The target is the bacterial tRNA threonylcarbamoyladenosine biosynthesis protein TsaE.

Target sequence: MDSFDVTSTGPEETGRIASILAESLRAGDVILLRGALAAGKTTFVKGVAAALGSVDTVTSPTYMLAQFYRSESAPILHMDAYRLTGVAEYRDLGLEDYLADSITLIEWGEKLADDFPCHLTIDFRAGAADPDHRTLSFASSCDRWISILPLLRAGVTLEVA

Starting nanobody, numbered sequentially along the chain: EVQLVESGGGVVQPGGSLRLSCAASGFTISDYAMYWYRQAAGIERELIASILWNGLTFYVDSVKGRFTISRDNSENTMYLQMNSLRAEDTGLYYCAKEKGGVAIVGPGPEEYAYWGQGTLVTVSS

Structure prediction before any mutation:
């Protein structure tokens, strides 16, 4: 398990962090987004979509459960697992055939983690000193993400580059 | 302007078949996700089938295996082939175009789609 934290001072910084991660994304990637309502999860997805050249409107998929966005790379599959009762209901959606060809981001996705043996988790927490700040904690035990996390950390640290 | 015109509805006996058509104008049908919805009397519209820009299709369980969504890009037309029709399939069938973001599961909010006027399918013995 490798992990690191970064502080976001607002939606613009969340978007910048998302755009840096997007440089390493490819088809088959699964990212699970955890955090309270309004913690910045959908803002992060907007940042990834924009960095990958999507022209689609990114909205919270809580009611719709799953949405696809076009991109210059692989299609983006954006899901919200909040209303799912568990893995069985997820499997009934029939989305497994599309995962290999998509970049998949799942809000509230921690309940599905066992179905994604190689995933990145991003945990969005309110800042202790400033409630408008967020701490984004990146964690994975998968070899792909363990090799990527140092690159992401370096990219986030080089703000002027 | 986006326009969608449904046709092919009618009265059919249980077990019968119908093919619905959705002629599109004002956009290229293959560039977008397209949907079929149905509305029974006294019930909200439900999404029953989708075809995405890349050709992927989705169906709700109640029609899976009986209905087939397809499109003919040269005619800018989407189709719904309905086989083994049942009385509960009776309703008004709408085609819809995505408006920004693609719903593939769950009831889609109407603000994410442009709609046609609907074509009536009646399945009665």
């Amino acid at each position: 398990m490798d992990s690191f934290d970064v502080t976001s001072t607002g939606p613009e910084e969340t978007g910048r962090i998302a755009s840096i991660l997007a440089e390493s994304l490819r088809a088959g990637d699964v990212i699970l987004l955890r955090g309270a309502l309004a913690a910045g999860k959908t803002t992060f997805v907007k940042g990834v979509a924009a960095a990958l050249g999507s022209v689609d409107t990114v909205t919270s998929p809580t009611y719709m459960l799953a949405q696809f966005y076009r991109s210059e790379s692989a299609p983006i599959l954006h899901m919200d697992a909040y209303r799912l009762t568990g893995v069985a209901e997820y499997r009934d959606l029939g989305l497994e055939d599309y995962l290999a060809d998509s970049i998949t981001l799942i809000e509230w996705g921690e309940k599905l983690a066992d179905d994604f043996p190689c995933h990145l988790t991003i945990d969005f927490r309110a800042g202790a000193a400033d409630p408008d700040h967020r701490t984004l904690s990146f964690a994975s035990s998968c070899d792909r993400w363990i090799s990527i996390l140092p690159l992401l950390r370096a990219g986030v640290t080089l703000e002027v580059a | 302007e986006v326009q969608l015109v449904e046709s092919g509805g009618g009265v059919v006996q249980p077990g019968g078949s119908l093919r619905l058509s959705c002629a599109a104008s004002g956009f290229t049908i293959s560039d977008y996700a397209m949907y079929w919805y149905r509305q029974a009397a006294g019930i909200e519209r439900e999404l029953i089938a989708s075809i995405l820009w890349n050709g992927l299709t989705f169906y709700v369980d109640s029609v899976k295996g009986r209905f087939t969504i397809s499109r003919d890009n040269s005619e800018n037309t989407m189709y719904l082939q309905m086989n083994s029709l049942r009385a509960e399939d009776t309703g008004l069938y709408y085609c819809a175009k995505e408006k920004g973001g693609v719903a593939i599961v769950g009831p889609g909010p109407e603000e994410y789609a442009y709609w046609g006027q609907g074509t009536l399918v009646t399945v009665s013995s």

All structures and binding outcomes here are computed predictions rather than experimental measurements.

## Design 1: L56W

Q: The starting nanobody cannot be placed reliably on TsaE, so its CDR2 residue L56 has no assignable contacts. What does L56W do?

A: The calculation strongly favors it, and it becomes the reference. W56 lies against target F68, P75, Y98 and D101. Its broad ring probably anchors the binder on this largely nonpolar patch.

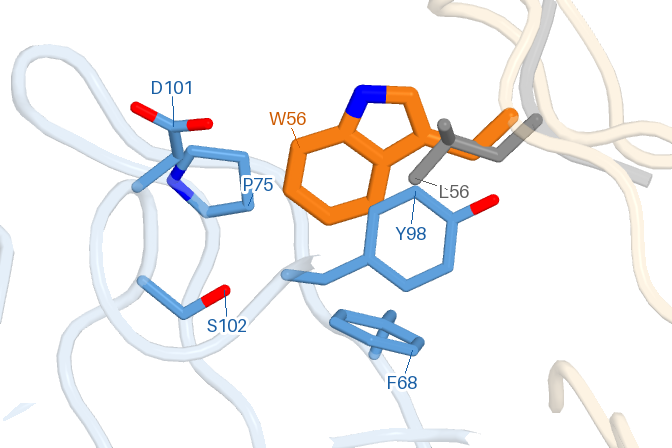
L56W is shown with target F68, P75, Y98 and D101, with the old side chain gray, the new one orange and the target residues blue. Here and below, any dashes link polar atoms that lie close in one sampled model; the description keeps to bonds found in a majority of the models.

## Design 2: F58N/E98R

Q: Binder F58 in CDR2 rests on target F68, L95 and Y98, while E98 in CDR3 forms a salt bridge with target R70. How does F58N/E98R fare?

A: It is strongly disfavored, so the reference stands. N58 trades the nonpolar contacts for hydrogen bonds to the backbone of target L93 and G94. R98 has no stable partner, though binder V105 gains contact with target L95. Lost packing, the charge reversal or both could be responsible.

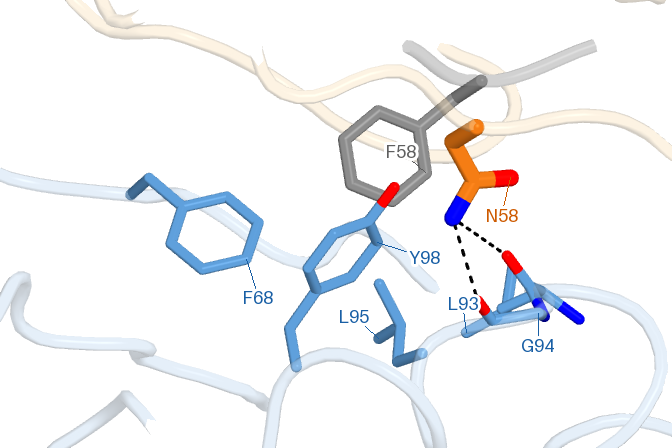
F58N is shown with target F68, L93, G94, L95 and Y98.

## Design 3: W56K

Q: Binder W56 covers target F68, P75, Y98 and D101. What happens with W56K?

A: The calculation heavily disfavors it, and W56 stays. The binder can no longer be positioned with confidence. Lysine could in principle pair with target D101, but this patch seems to need a broad ring, which neither lysine nor leucine offers.

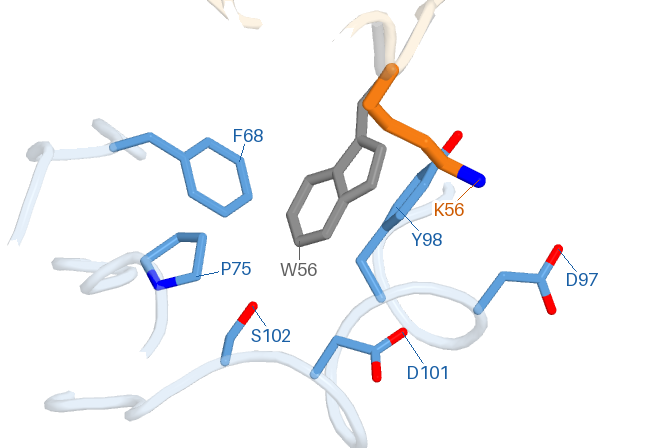
W56K is overlaid on the reference pose, near target F68, P75, Y98 and D101.

## Design 4: L52D

Q: Binder L52, also in CDR2, leans on target F68. What follows from L52D?

A: This design is strongly disfavored and is dropped. No reliable binding arrangement emerges, plausibly because burying a carboxylate against a phenyl ring strips away its water without supplying a polar partner.

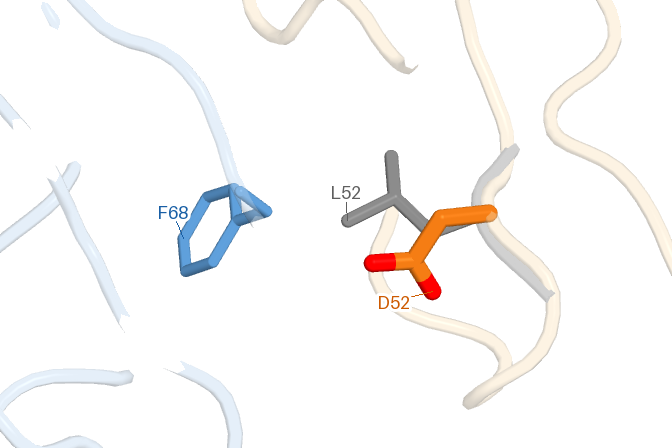
L52D is overlaid on the reference pose beside target F68.

## Design 5: T57K

Q: The backbone of binder T57 in CDR2 hydrogen-bonds to target Y98. Does T57K matter?

A: The calculation is essentially indifferent, and T57 is kept. K57 only grazes target Y98, which suggests that neither the threonine nor that bond is decisive.

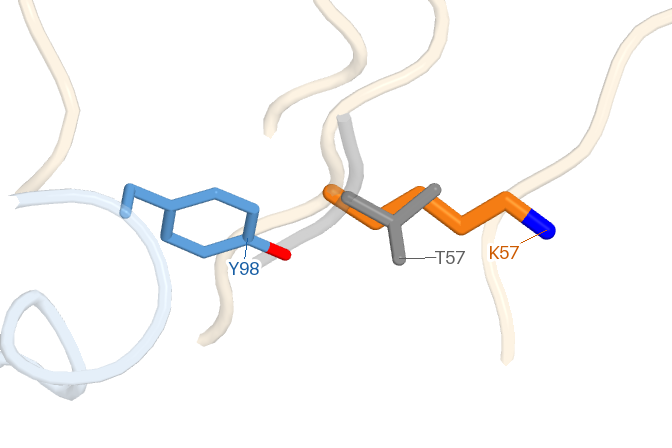
T57K is shown beside target Y98.

## Design 6: F58I/V105I

Q: Binder F58 meets target F68, L95 and Y98, and V105 in CDR3 meets target L93. Where does F58I/V105I land?

A: Favored by the calculation, it becomes the reference. I58 keeps the old partners and adds target G94. I105 contacts target F68 and L95 and forms a main-chain hydrogen bond with A66, while binder K64 gains a salt bridge to target D97. The isoleucines may fit this hydrophobic surface more closely, though neither can be credited alone.

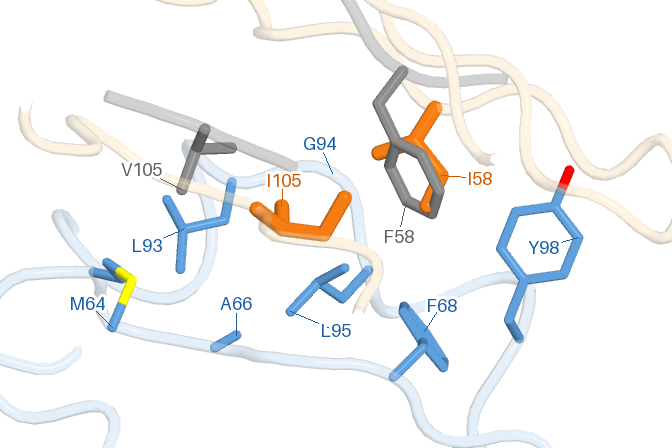
F58I/V105I is shown with target A66, F68, L93, G94, L95 and Y98.

## Design 7: G101N

Q: Binder G101 in CDR3 uses its backbone to hydrogen-bond with target R70. What comes of adding a side chain with G101N?

A: It is neither favored nor disfavored, so G101 remains. The backbone bond survives. The salt bridge from binder E98 to target R70 disappears, hinting that it contributes little.

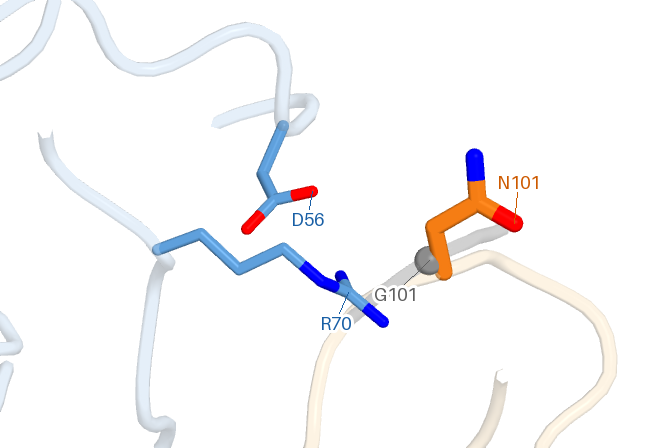
G101N is shown with target D56 and R70.

## Design 8: G100T/P107R

Q: In CDR3, G100 brushes target T57 and P107 sits against target L65. What is the verdict on G100T/P107R?

A: The calculation favors the pair, and both carry forward. R107 keeps the L65 contact and forms a salt bridge with target E89. T100 has no lasting contact, but binder V102 now reaches target D56. The new charge pair is a plausible cause, although the mutations are not tested separately.

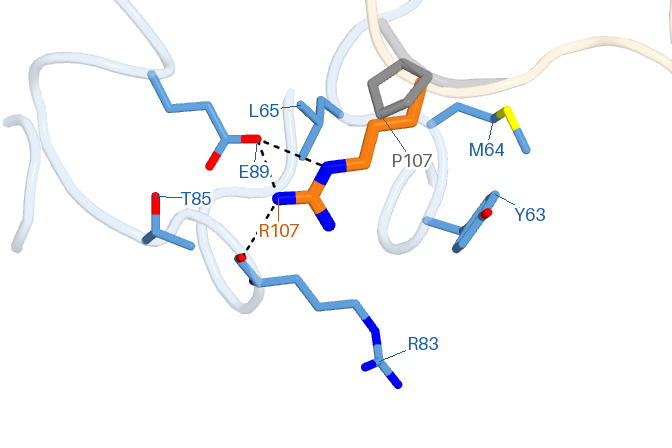
P107R is shown with target Y63, M64, L65, R83 and E89.

## Design 9: G106R

Q: Binder G106 in CDR3 makes only glancing contact with target M64, L65 and L93. How does G106R compare?

A: It is disfavored, leaving the reference unchanged. R106 does rest against target M64, but a long, charged side chain may be a poor match for this nonpolar stretch, or the loop may need glycine's flexibility.

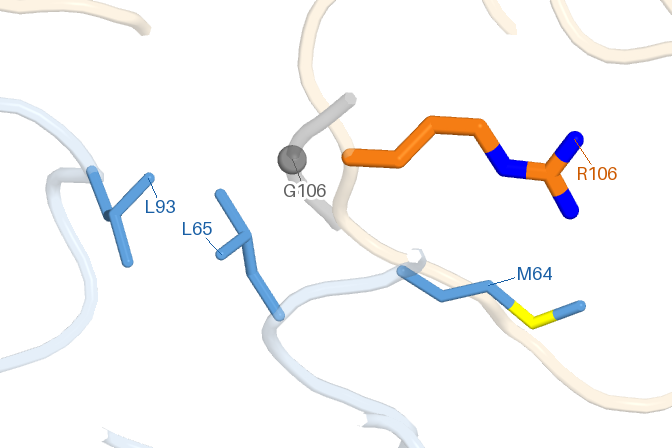
G106R is shown with target M64, L65 and L93.

## Design 10: G108M

Q: Further along CDR3, G108 skims target Y63 and M64. What does G108M bring?

A: The calculation favors it, making it the new reference. M108 itself has no persistent target contact, yet binder I104 gains contact with target Q67, and binder R107 with target Y63 and M64. The benefit is probably indirect, through a change in the loop's shape.

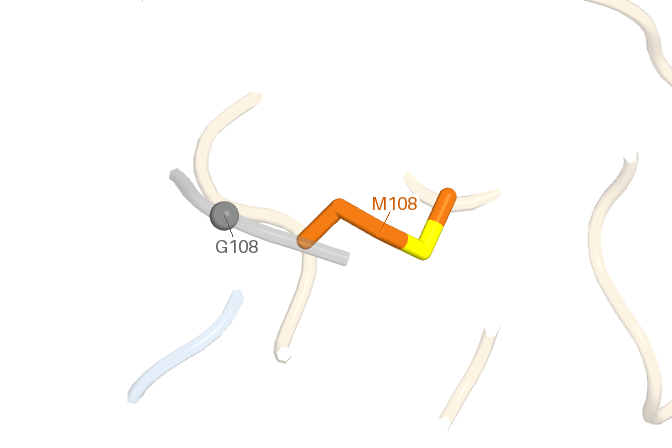
G108M is shown with no target residue close enough to draw.

## Design 11: A103Y

Q: Binder A103 in CDR3 pairs backbone to backbone with target F68. What is the effect of A103Y?

A: It is strongly disfavored, and alanine stays. Y103 keeps the hydrogen bond and presses against F68, while binder I105 gains packing with target A66 and L93. However, binder I104 loses target Q67, and binder R107 loses both its packing and its backbone bond with target M64. The bulky ring may lever the loop out of position along the target strand.

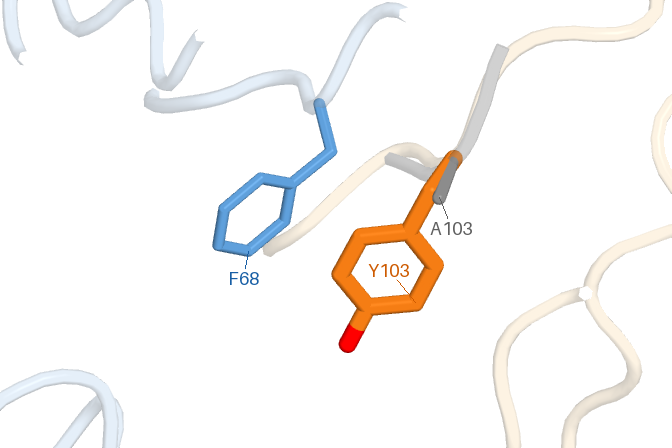
A103Y is shown beside target F68.

## Design 12: Y59F/G106R

Q: Binder Y59 in CDR2 lightly contacts target L93 and G94, as G106 does target M64, L65 and L93. What about Y59F/G106R?

A: The calculation strongly disfavors the pair, and neither is kept. F59 just brushes target G94, which binder I58 no longer contacts. R106 lies against target L65 and L93 and hydrogen-bonds to the D92 backbone, and binder A103 and I105 gain packing with target F68 and A66, respectively. These contacts do not explain so large a setback. G106R is disfavored alone, so it probably contributes.

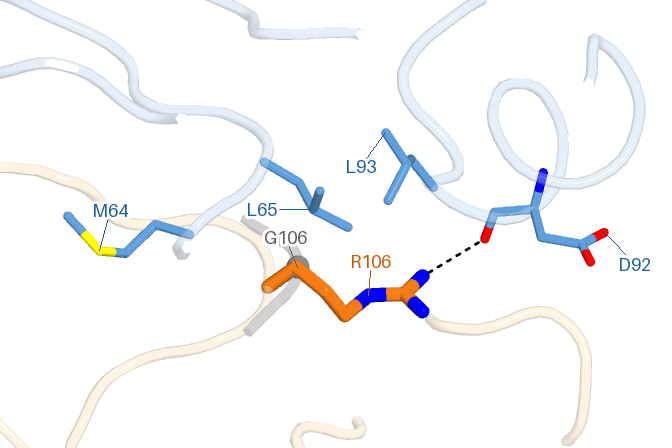
G106R is shown with target M64, L65, D92 and L93.

## Design 13: G101S

Q: Binder G101 still makes its backbone bond to target R70. How does G101S do?

A: It comes out about level, and the reference holds. S101 hydrogen-bonds to target D56 instead, and binder I104 loses contact with target Q67. As with asparagine, a small polar side chain seems tolerated without benefit.

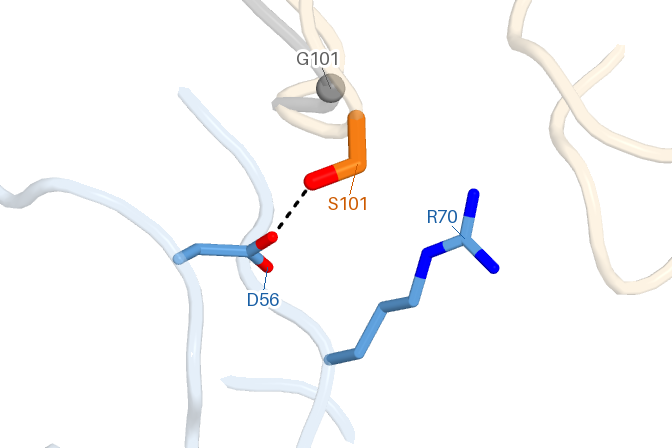
G101S is shown with target D56 and R70.

## Design 14: L52F

Q: Binder L52 presents an aliphatic side chain to target F68. What if L52F makes it aromatic?

A: The mutation is disfavored, so leucine is retained. F52 still meets F68, but binder W53 loses target Y69 and binder I104 loses target Q67. The larger ring may crowd its neighbors.

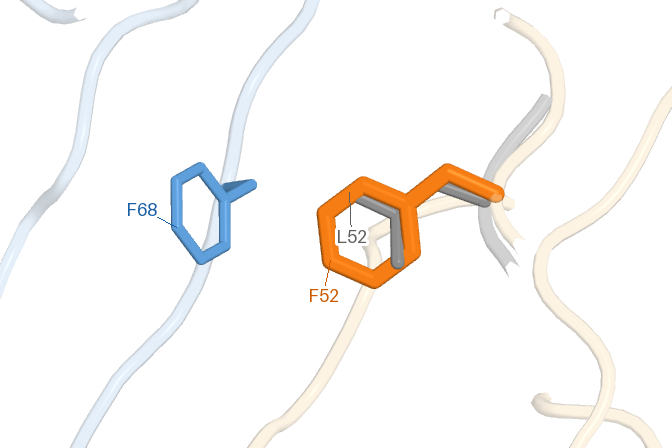
L52F is shown beside target F68.

## Design 15: D31T/L52G

Q: The backbone of binder D31 in CDR1 hydrogen-bonds to target R70, and L52 contacts target F68. How does D31T/L52G turn out?

A: Heavily disfavored by the calculation, it is set aside. T31 preserves the backbone bond, but G52 loses F68, and binder I104 and R107 lose their packing with target Q67 and M64, respectively. A gap left by leucine is the likelier cause, given the other results at position 52, though D31T may contribute.

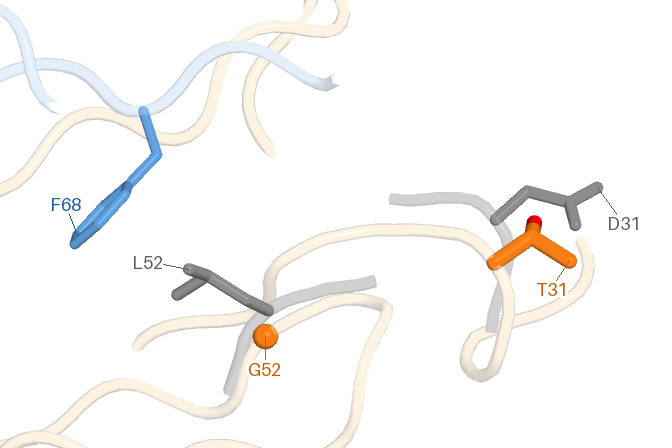
D31T/L52G is shown with target F68.

## What TsaE asks of a binder

The best design overall is design 10, carrying L56W/F58I/G100T/V105I/P107R/G108M. The calculation strongly favors it over the start and predicts its interface with confidence.

Final sequence: EVQLVESGGGVVQPGGSLRLSCAASGFTISDYAMYWYRQAAGIERELIASILWNGWTIYVDSVKGRFTISRDNSENTMYLQMNSLRAEDTGLYYCAKEKTGVAIIGRMPEEYAYWGQGTLVTVSS

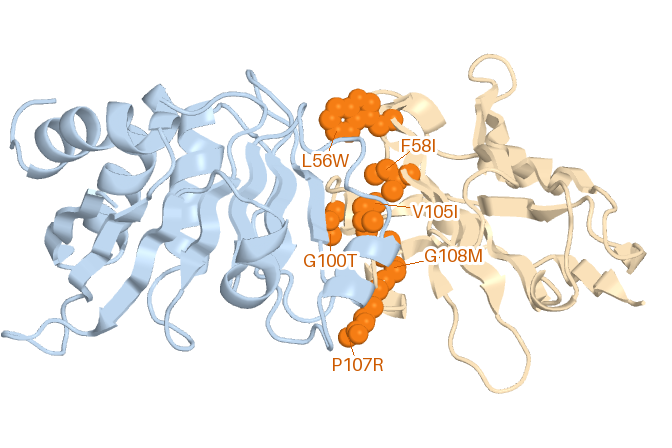
The final complex is shown with the target pale blue, the binder pale orange and the side chains that differ from the start as orange spheres.

The predictions favor a hydrophobic cluster around target F68, L95 and Y98. Tryptophan at binder position 56 is the clearest requirement, and position 52 does better with leucine than with aspartate or phenylalanine. Isoleucines at 58 and 105, favored together, complete the cluster alongside W53.

They also favor a CDR3 whose backbone runs along the target's, with binder A103, I105 and R107 bonding to target F68, A66 and M64. Arginine at 107, introduced with T100, adds a salt bridge to target E89, and methionine at 108 appears to help indirectly. Binder positions 57 and 101 tolerate the polar replacements tried.

The calculation argues against charge at binder positions 52 and 56, a bulky ring at 103 and arginine at 106. A side chain's extra contacts do not ensure better predicted binding, especially when its neighbors lose theirs.